User: I want to learn what makes a minibinder better against one target, the C-terminal domain of a Burkholderiaceae RNA polymerase alpha subunit. I have two sequences to start from.
Target: MRIVIETTGELADLARARNAIDAMLAPRAVRVESPESIKARGVSTLALSPRTFNLLAQSEVLSVADLCRRTRADLLRIPNFGRGALNEVTAALAARGLCLASGTGGRDE
Starting binder, 85 residues: SISLEEADREAKEILRALKKAPISENQRIVDRAIRVIAELMRQFREALEKGDEELADKVESMLEVWSNLIRPMEYIIRQKRRNAQ

The predicted pose of the binder on its target:
């Protein structure tokens, strides 16, 4: 299959930047993961579909810690974020021993 | 040089800036992101050359944040192109 490859422009520049970061960081190997270490990592380290990841990033949910501060209701208010995306997030957090914020605490304030 | 606090502030604003801007501004905003990334990469290399592992770890974490922004930026650019067609 032949795919039109963009070699100039915004998308090409971003792809090169991502590849450069990946190449620079690859030699340092994965560190031992504590709960605090996991929360400092980007949401991309969770097993999420690209669509769900993009929706989270658009709402400025960039780290796992950011995600853990959101309730189910907060996430469902994100445009196009449905129950499928919520199930992905919940399962991904649970796999790391984490969960979303409680929907009962302080939500009306 | 850019501080880690400035890089973090930029990271939290870059997607909003890209969403709000017209398509004609996409390259300028992407260039902004690339300049931040390039500076972080320079700081990472310098930290490693000096043996400053604490700084290298902090810069590495910020580079991870910026790496994670790239797919969302691509998504926004593609959506803007679709909406303009």
């Amino acid at each position: 299959m032949r795919i039109v490859i963009e070699t100039t422009g915004e998308l090409a520049d971003l792809a090169r930047a991502r590849n450069a970061i990946d190449a620079m960081l690859a030699p340092r190997a994965v560190r031992v993961e504590s709960p605090e270490s996991i929360k400092a990592r980007g949401v991309s380290t969770l097993a999420l579909s690209p669509r769900t990841f993009n929706l989270l990033a658009q709402s400025e949910v960039l780290s796992v810690a950011d995600l853990c501060r959101r309730t189910r209701a907060d996430l469902l208010r994100i445009p196009n974020f449905g129950r499928g995306a919520l199930n992905e997030v919940t399962a991904a957090l649970a796999a790391r021993g984490l969960c979303l914020a409680s929907g009962t605490g302080g939500r009306d304030e | 040089s850019i501080s880690l606090e400035e890089a973090d502030r930029e990271a939290k604003e870059i997607l909003r800036a890209l969403k709000k801007a017209p398509i004609s501004e996409n390259q300028r905003i992407v260039d902004r992101a690339i300049r931040v990334i390039a500076e972080l990469m320079r700081q990472f290399r310098e930290a490693l050359e000096k043996g400053d592992e604490e700084l290298a770890d902090k810069v590495e974490s910020m580079l991870e944040v910026w790496s994670n922004l790239i797919r969302p930026m691509e998504y926004i650019i593609r959506q803007k192109r679709r909406n303009a067609q």
Where does the binder sit, and how far can the answers be trusted?

Advisor: In bacteria, this domain helps RNA polymerase recognise promoters and respond to activators. The binder lies across target helices, mainly with its own helices 2 and 3. Binder Ile70, Met73 and Ile77 pack on target residues such as Leu11 and Leu14, while binder Leu63 reaches Ile21 and Leu25. Charges frame this greasy strip: binder Asp57 and Glu60 pair with target Arg28, Glu60 also with Arg31, and binder Arg81 with target Glu10. The structures, and every gain, loss or tie described here, are computed estimates, not measurements. Whether any of these designs really binds is unknown. Each variant is compared with the running best, which changes only when a variant is predicted to beat it.

User: Start with L48E, in helix 2. Is it true, as my colleague thinks, that this variant binds the target more poorly than the running best?

Advisor: No, predicted binding is comparable, so the starting design stays the running best. Leu48 makes only slight contact with target Arg28, whereas Glu48 forms a salt bridge with it. Opposite charges suit each other, yet the new pairing brings no predicted benefit, and the contacts don't say why.

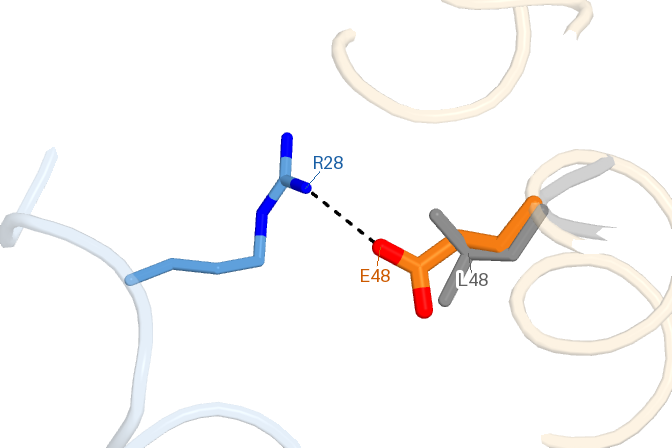
L48E in close-up beside target Arg28, with the old side chain in gray, the new one in orange and the target in blue. Dashes in these pictures mark polar contacts in a single prediction; the text follows the consensus of the predictions, so the two can differ.

User: How should the P72T variant, in helix 3, be ranked against the running best?

Advisor: Above it, by prediction, and P72T is carried forward. Pro72 has no lasting contact with the target; Thr72 packs on target Ala57 and Gln58. Elsewhere, binder Lys12 now packs on target Glu60 and forms a salt bridge with target Asp66, though binder Asp8 comes near that same aspartate, like charge facing like. The new contacts plausibly help, but the local and distant ones can't be separated.

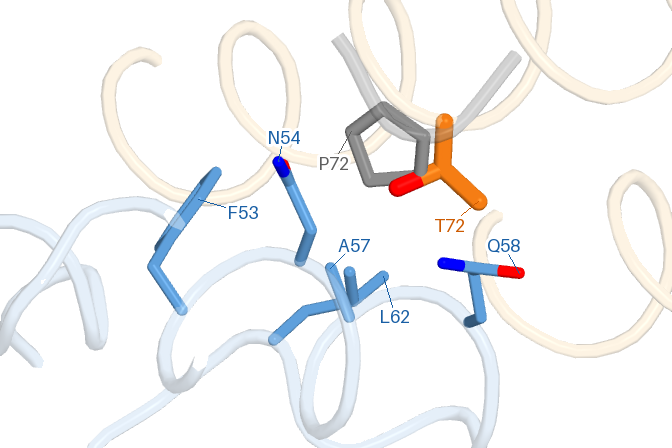
P72T in close-up, with target Phe53, Asn54, Ala57, Gln58 and Leu62.

User: Does S61D, also in helix 3, make the association less stable?

Advisor: Yes, the association is predicted to be less stable, and Ser61 stays. Ser61 hydrogen-bonds to target Arg31 and packs on Ala40. Asp61 forms salt bridges with target Arg31 and Arg41, and packs on Ala40 and Arg41. That looks like a better charge match, so charge doesn't explain the loss. Contacts do disappear elsewhere: Lys12 no longer packs on target Glu60, and binder Glu64 loses its packing on Arg41 and its hydrogen bond to the backbone of Gly42. Aspartate is also larger than serine, which may matter here.

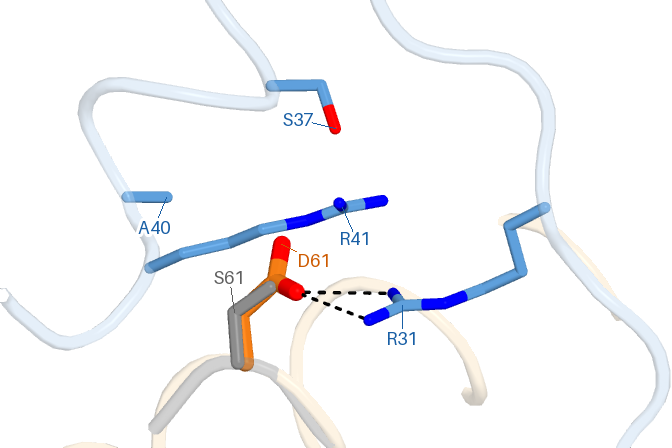
S61D in close-up, with target Arg31, Ser37, Ala40 and Arg41.

User: What would you expect if R81K, near the end of helix 3, were applied?

Advisor: Expect roughly unchanged binding; the running best stays as it is. Arg81 forms salt bridges with target Glu6 and Glu10 and packs on Leu11. Lys81 keeps only the salt bridge with Glu10. Both side chains are positively charged, and keeping that charge near target acids may be enough.

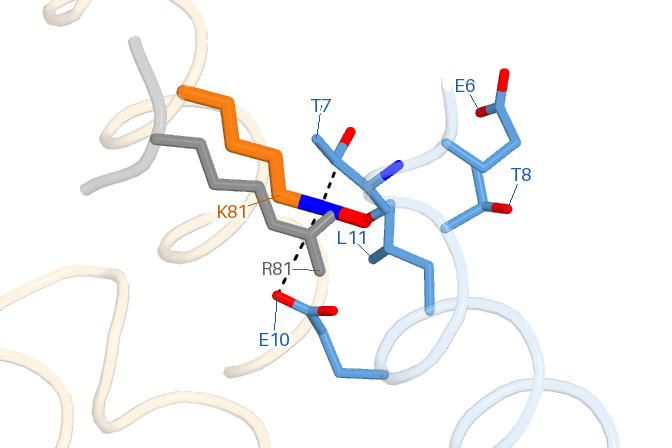
R81K in close-up, with target Glu6, Thr7, Thr8, Glu10 and Leu11.

User: Is the R16S variant, in helix 1, an improvement or a regression?

Advisor: A regression, according to the prediction, so Arg16 is kept. Arg16 packs on target Glu60 and forms a salt bridge with it; Ser16 hardly reaches that residue. Lys12 also loses its packing on Glu60, binder Glu64 its hydrogen bond to the Gly42 backbone, and binder Leu69 its packing on target Leu62. Losing a positive charge opposite a target acid is a likely contributor.

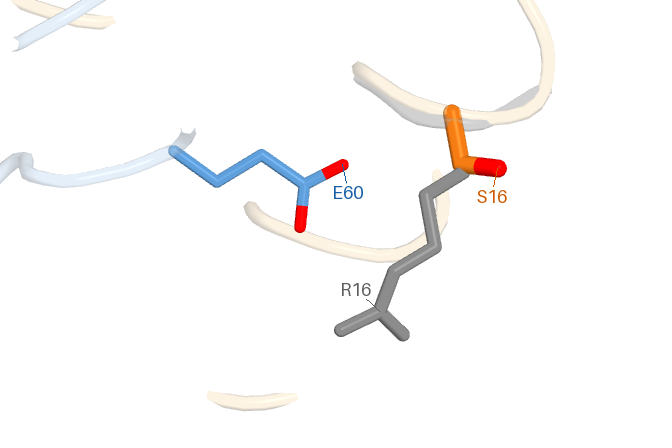
R16S in close-up, with target Glu60.

User: Is N68F, in helix 3, a gain or a loss for binding, in your view?

Advisor: Seemingly a gain, as modelled, and N68F joins P72T in the running best. Asn68 hydrogen-bonds to target Ser44 and to the backbone of Leu62, and packs on Phe53. Phe68 gives up both hydrogen bonds but packs on Val43, Ser44, Phe53, Ala57 and Leu62. Binder Lys19 gains packing on Gln58, while Glu64 loses contacts with Arg41 and the Gly42 backbone, and Leu69 its packing on Leu62. A large aromatic side chain probably suits this mostly nonpolar pocket better than a polar one.

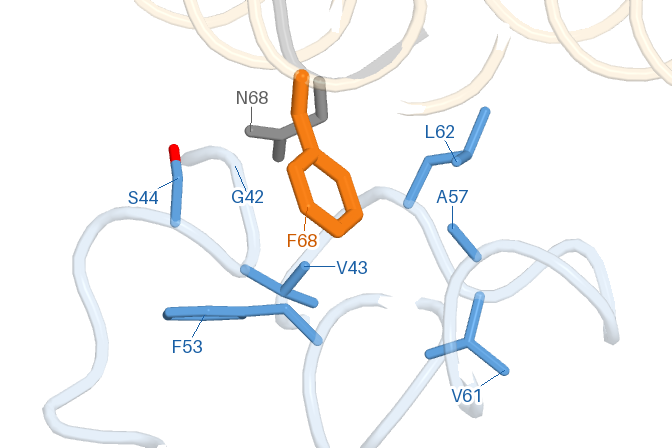
N68F in close-up, with target Gly42, Val43, Ser44, Phe53, Ala57, Val61 and Leu62.

User: Now E60P, in helix 3. My colleague thinks this variant binds more poorly than the running best. Is that true?

Advisor: Yes, your colleague's view matches the prediction, and Glu60 stays. Binder Glu60 packs on target Leu25, Arg28 and Arg31 and forms salt bridges with both arginines. Pro60 retains only the packing on Leu25. Binder Phe44 also loses its packing on Leu25, and the backbone of binder Asp57 its hydrogen bond to Arg31. Proline has no charge to offer two arginines, which probably accounts for part of the drop.

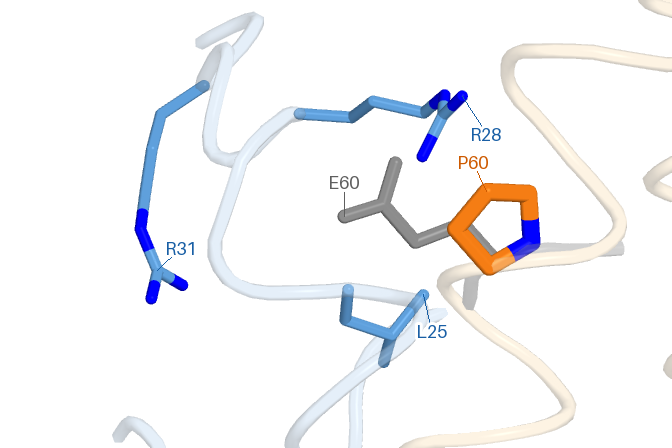
E60P in close-up, with target Leu25, Arg28 and Arg31.

User: How should S61N be ranked against the running best?

Advisor: Below it, by prediction; Ser61 remains. Asn61 still packs on target Ala40 and Arg41 but loses serine's hydrogen bond to Arg31. Nearby, binder Asp57 swaps a backbone hydrogen bond to Arg31 for a salt bridge with it. Asparagine, like the aspartate tried earlier, is larger than serine, so limited room is one possible reason.

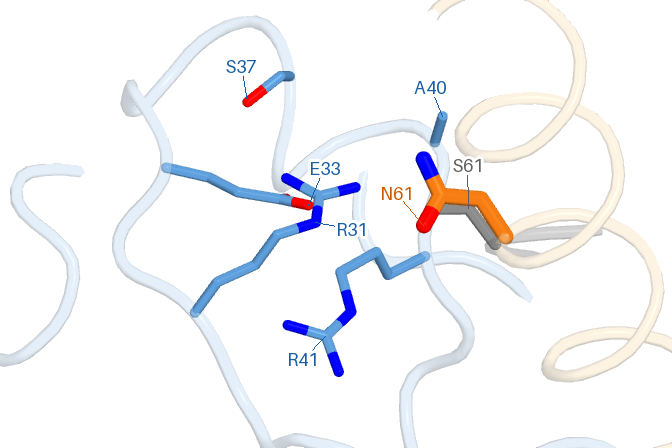
S61N in close-up, with target Arg31, Glu33, Ser37, Ala40 and Arg41.

User: Does L15E, in helix 1, make the association less stable?

Advisor: Yes, and by a large margin in the prediction, so Leu15 is kept. Leu15 packs on target Glu60. Glu15 lies near Ala57, Gln58, Ser59, Glu60 and Leu62 but makes only faint contact with any of them. The Asp57 backbone hydrogen bond to Arg31 and binder Glu60's packing on Arg31 also go. Placing a negative charge close to the target's own Glu60 is a likely problem.

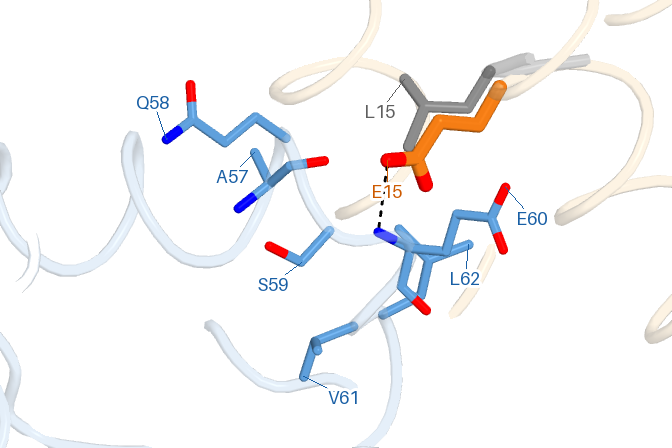
L15E in close-up, with target Ala57, Gln58, Ser59, Glu60, Val61 and Leu62.

User: What would you expect from E74I, in helix 3?

Advisor: Expect roughly unchanged binding, with Glu74 left in place. Glu74 packs on target Leu11 and Leu14 and forms a salt bridge with Arg18. Ile74 keeps the packing but loses the salt bridge. A greasy side chain suits the two leucines, which may offset the lost charge pairing.

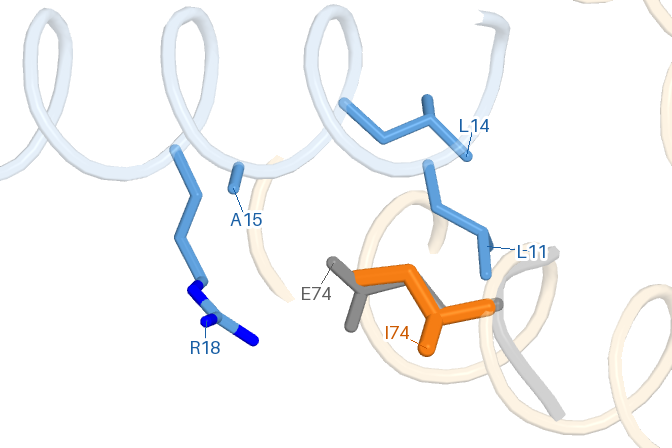
E74I in close-up, with target Leu11, Leu14, Ala15 and Arg18.

User: Is the E64L variant, in helix 3, an improvement or a regression?

Advisor: A regression, as computed, so Glu64 stays. Glu64 forms a salt bridge with target Arg41; Leu64 packs on Leu25 and Arg41 instead. Around it, Ser61 loses its hydrogen bond to Arg31, binder Glu60 its packing there, and Asp57 exchanges its backbone hydrogen bond to Arg31 for a salt bridge. The extra greasy contact apparently doesn't repay the loss of a negative charge beside an arginine.

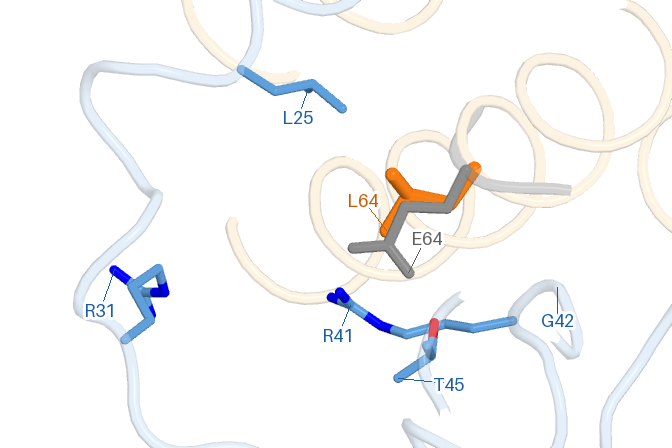
E64L in close-up, with target Leu25, Arg31, Arg41, Gly42 and Thr45.

User: And V65I, one position along: a gain or a loss?

Advisor: Seemingly neither; the prediction is a wash, and Val65 stays. Both valine and isoleucine pack on target Leu62 and Ser63. The two are similar greasy side chains, so a small difference is unsurprising.

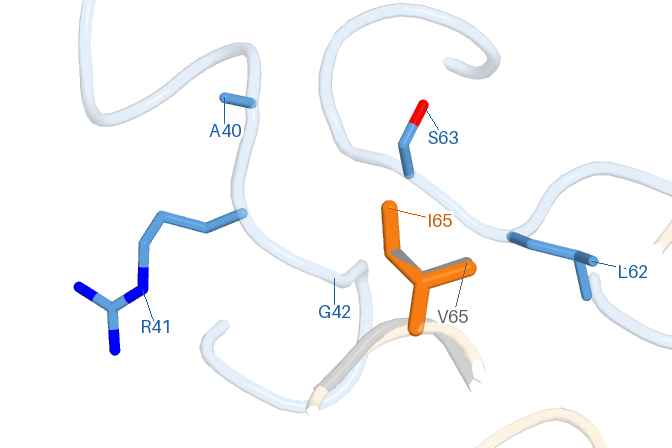
V65I in close-up, with target Ala40, Arg41, Gly42, Leu62 and Ser63.

User: My colleague expects F44R, in helix 2, to bind more poorly than the running best. Do you agree?

Advisor: No, predicted binding is comparable, and Phe44 is retained. Phe44 packs on target Met24, Leu25 and Arg28, while Arg44 keeps only Met24. Binder Arg45 loses its packing on Met24, and binder Glu60 its packing and salt bridge with Arg31. In return, Met41 packs on Ile21, Ser67 hydrogen-bonds to Asp22, and Leu69 packs on Leu62. These gains may balance the losses.

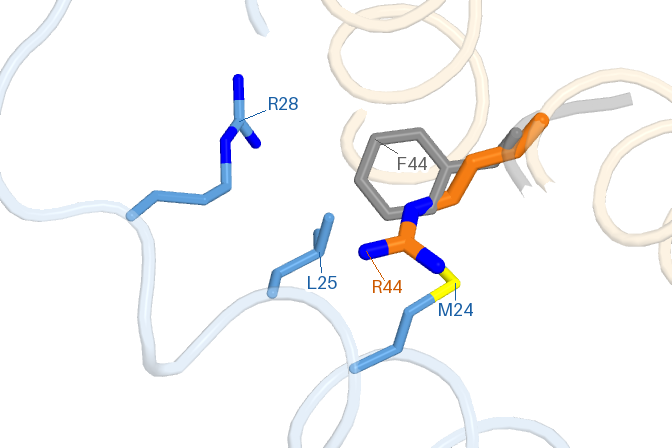
F44R in close-up, with target Met24, Leu25 and Arg28.

User: How should K12L, in helix 1, be ranked?

Advisor: Far below the running best, by prediction; Lys12 stays. Lys12 packs on target Glu60 and forms a salt bridge with Asp66, despite having the like-charged Arg69 nearby. Leu12 keeps only the packing on Glu60. Losing the positive charge that pairs with Asp66 probably hurts, and being free of Arg69 evidently doesn't make up for it.

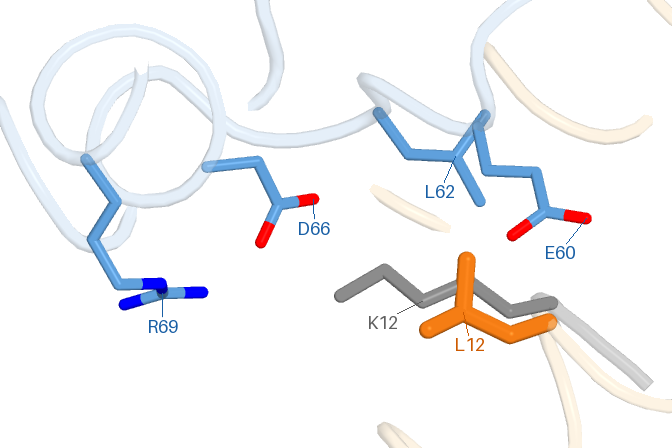
K12L in close-up, with target Glu60, Leu62, Asp66 and Arg69.

User: Does I37V, in helix 2, make the association less stable?

Advisor: No, the association is predicted to become more stable, and I37V is carried forward with P72T and N68F. Ile37 and Val37 both pack on target Ile21, so the direct contact doesn't explain the gain. Elsewhere, Glu64 hydrogen-bonds to the Gly42 backbone, Ser67 to Asp22, and binder Arg71 packs on Arg18. Those additions may contribute, but how a slightly smaller side chain would bring them about is unclear.

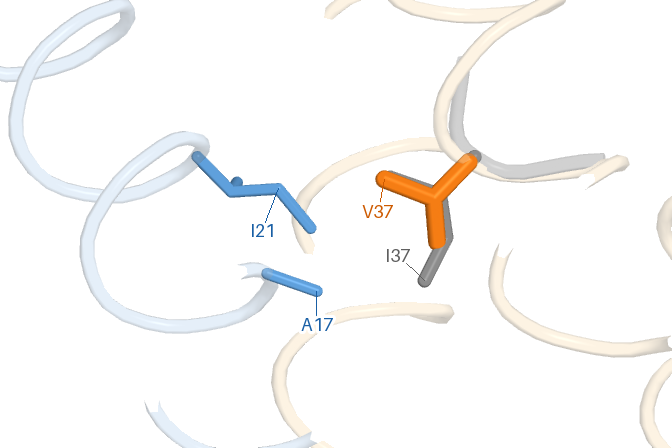
I37V in close-up, with target Ala17 and Ile21.

User: What would you expect if S61N were tried again, now with Val37 in the running best?

Advisor: Expect weaker binding, likely, so Ser61 stays. This time Asn61 keeps the hydrogen bond to target Arg31 and the packing on Ala40, but loses the packing on Arg41. Phe68 also stops packing on Ser44. Since the hydrogen bond survives, its loss can't be the general reason asparagine does poorly here; its larger size remains a possible one.

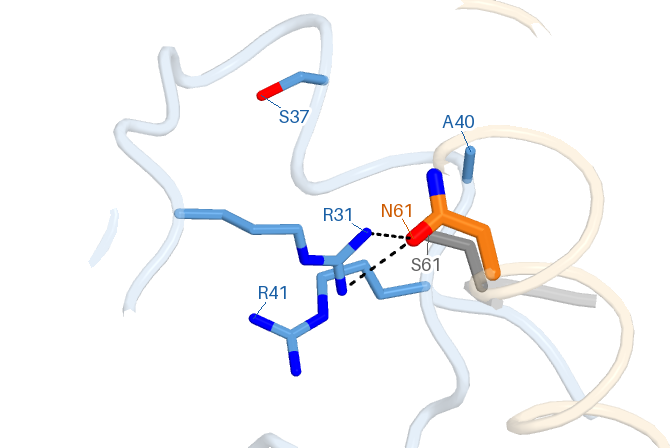
S61N, on the Val37 background, in close-up with target Arg31, Ser37, Ala40 and Arg41.

User: Which design comes out best overall, and what does it look like?

Advisor: It is the starting design with P72T, N68F and I37V, predicted to bind far better than the start.
Final binder: SISLEEADREAKEILRALKKAPISENQRIVDRAIRVVAELMRQFREALEKGDEELADKVESMLEVWSFLIRTMEYIIRQKRRNAQ

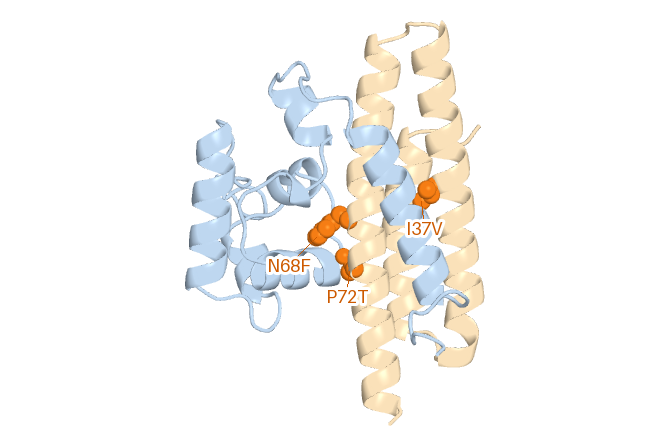
The whole final complex, with the target in pale blue, the binder in pale orange, and the side chains that differ from the start as orange spheres.

User: So what does this target want from a binder?

Advisor: The predictions favor a greasy core ringed by matched charges. In helix 3, position 68 does better with a large aromatic side chain against target Val43, Phe53, Ala57 and Leu62 than with asparagine. Binder Glu60 and Glu64 should stay acidic, facing target Arg28, Arg31 and Arg41. Position 61 is best left as serine: aspartate and asparagine both lower the prediction, even when they keep a polar or charged contact with Arg31. At 72, threonine is preferred to proline, though contacts elsewhere changed too.

In helix 1, keep positive charge at 12 and 16, near target Asp66 and Glu60, and a greasy residue at 15; avoid a negative charge there. In helix 2, valine is favored over isoleucine at 37, for reasons the contacts leave open.

Other positions look more forgiving. Lysine can replace arginine at 81, where both keep a positive charge near Glu10, and isoleucine can replace valine at 65. Positions 44, 48 and 74 each tolerated the one change tried, even though it altered their charge. The broader lesson is that one new salt bridge doesn't guarantee a gain: L48E and S61D both add charge pairing, and neither is predicted to help. Judge a substitution by the whole interface it leaves behind.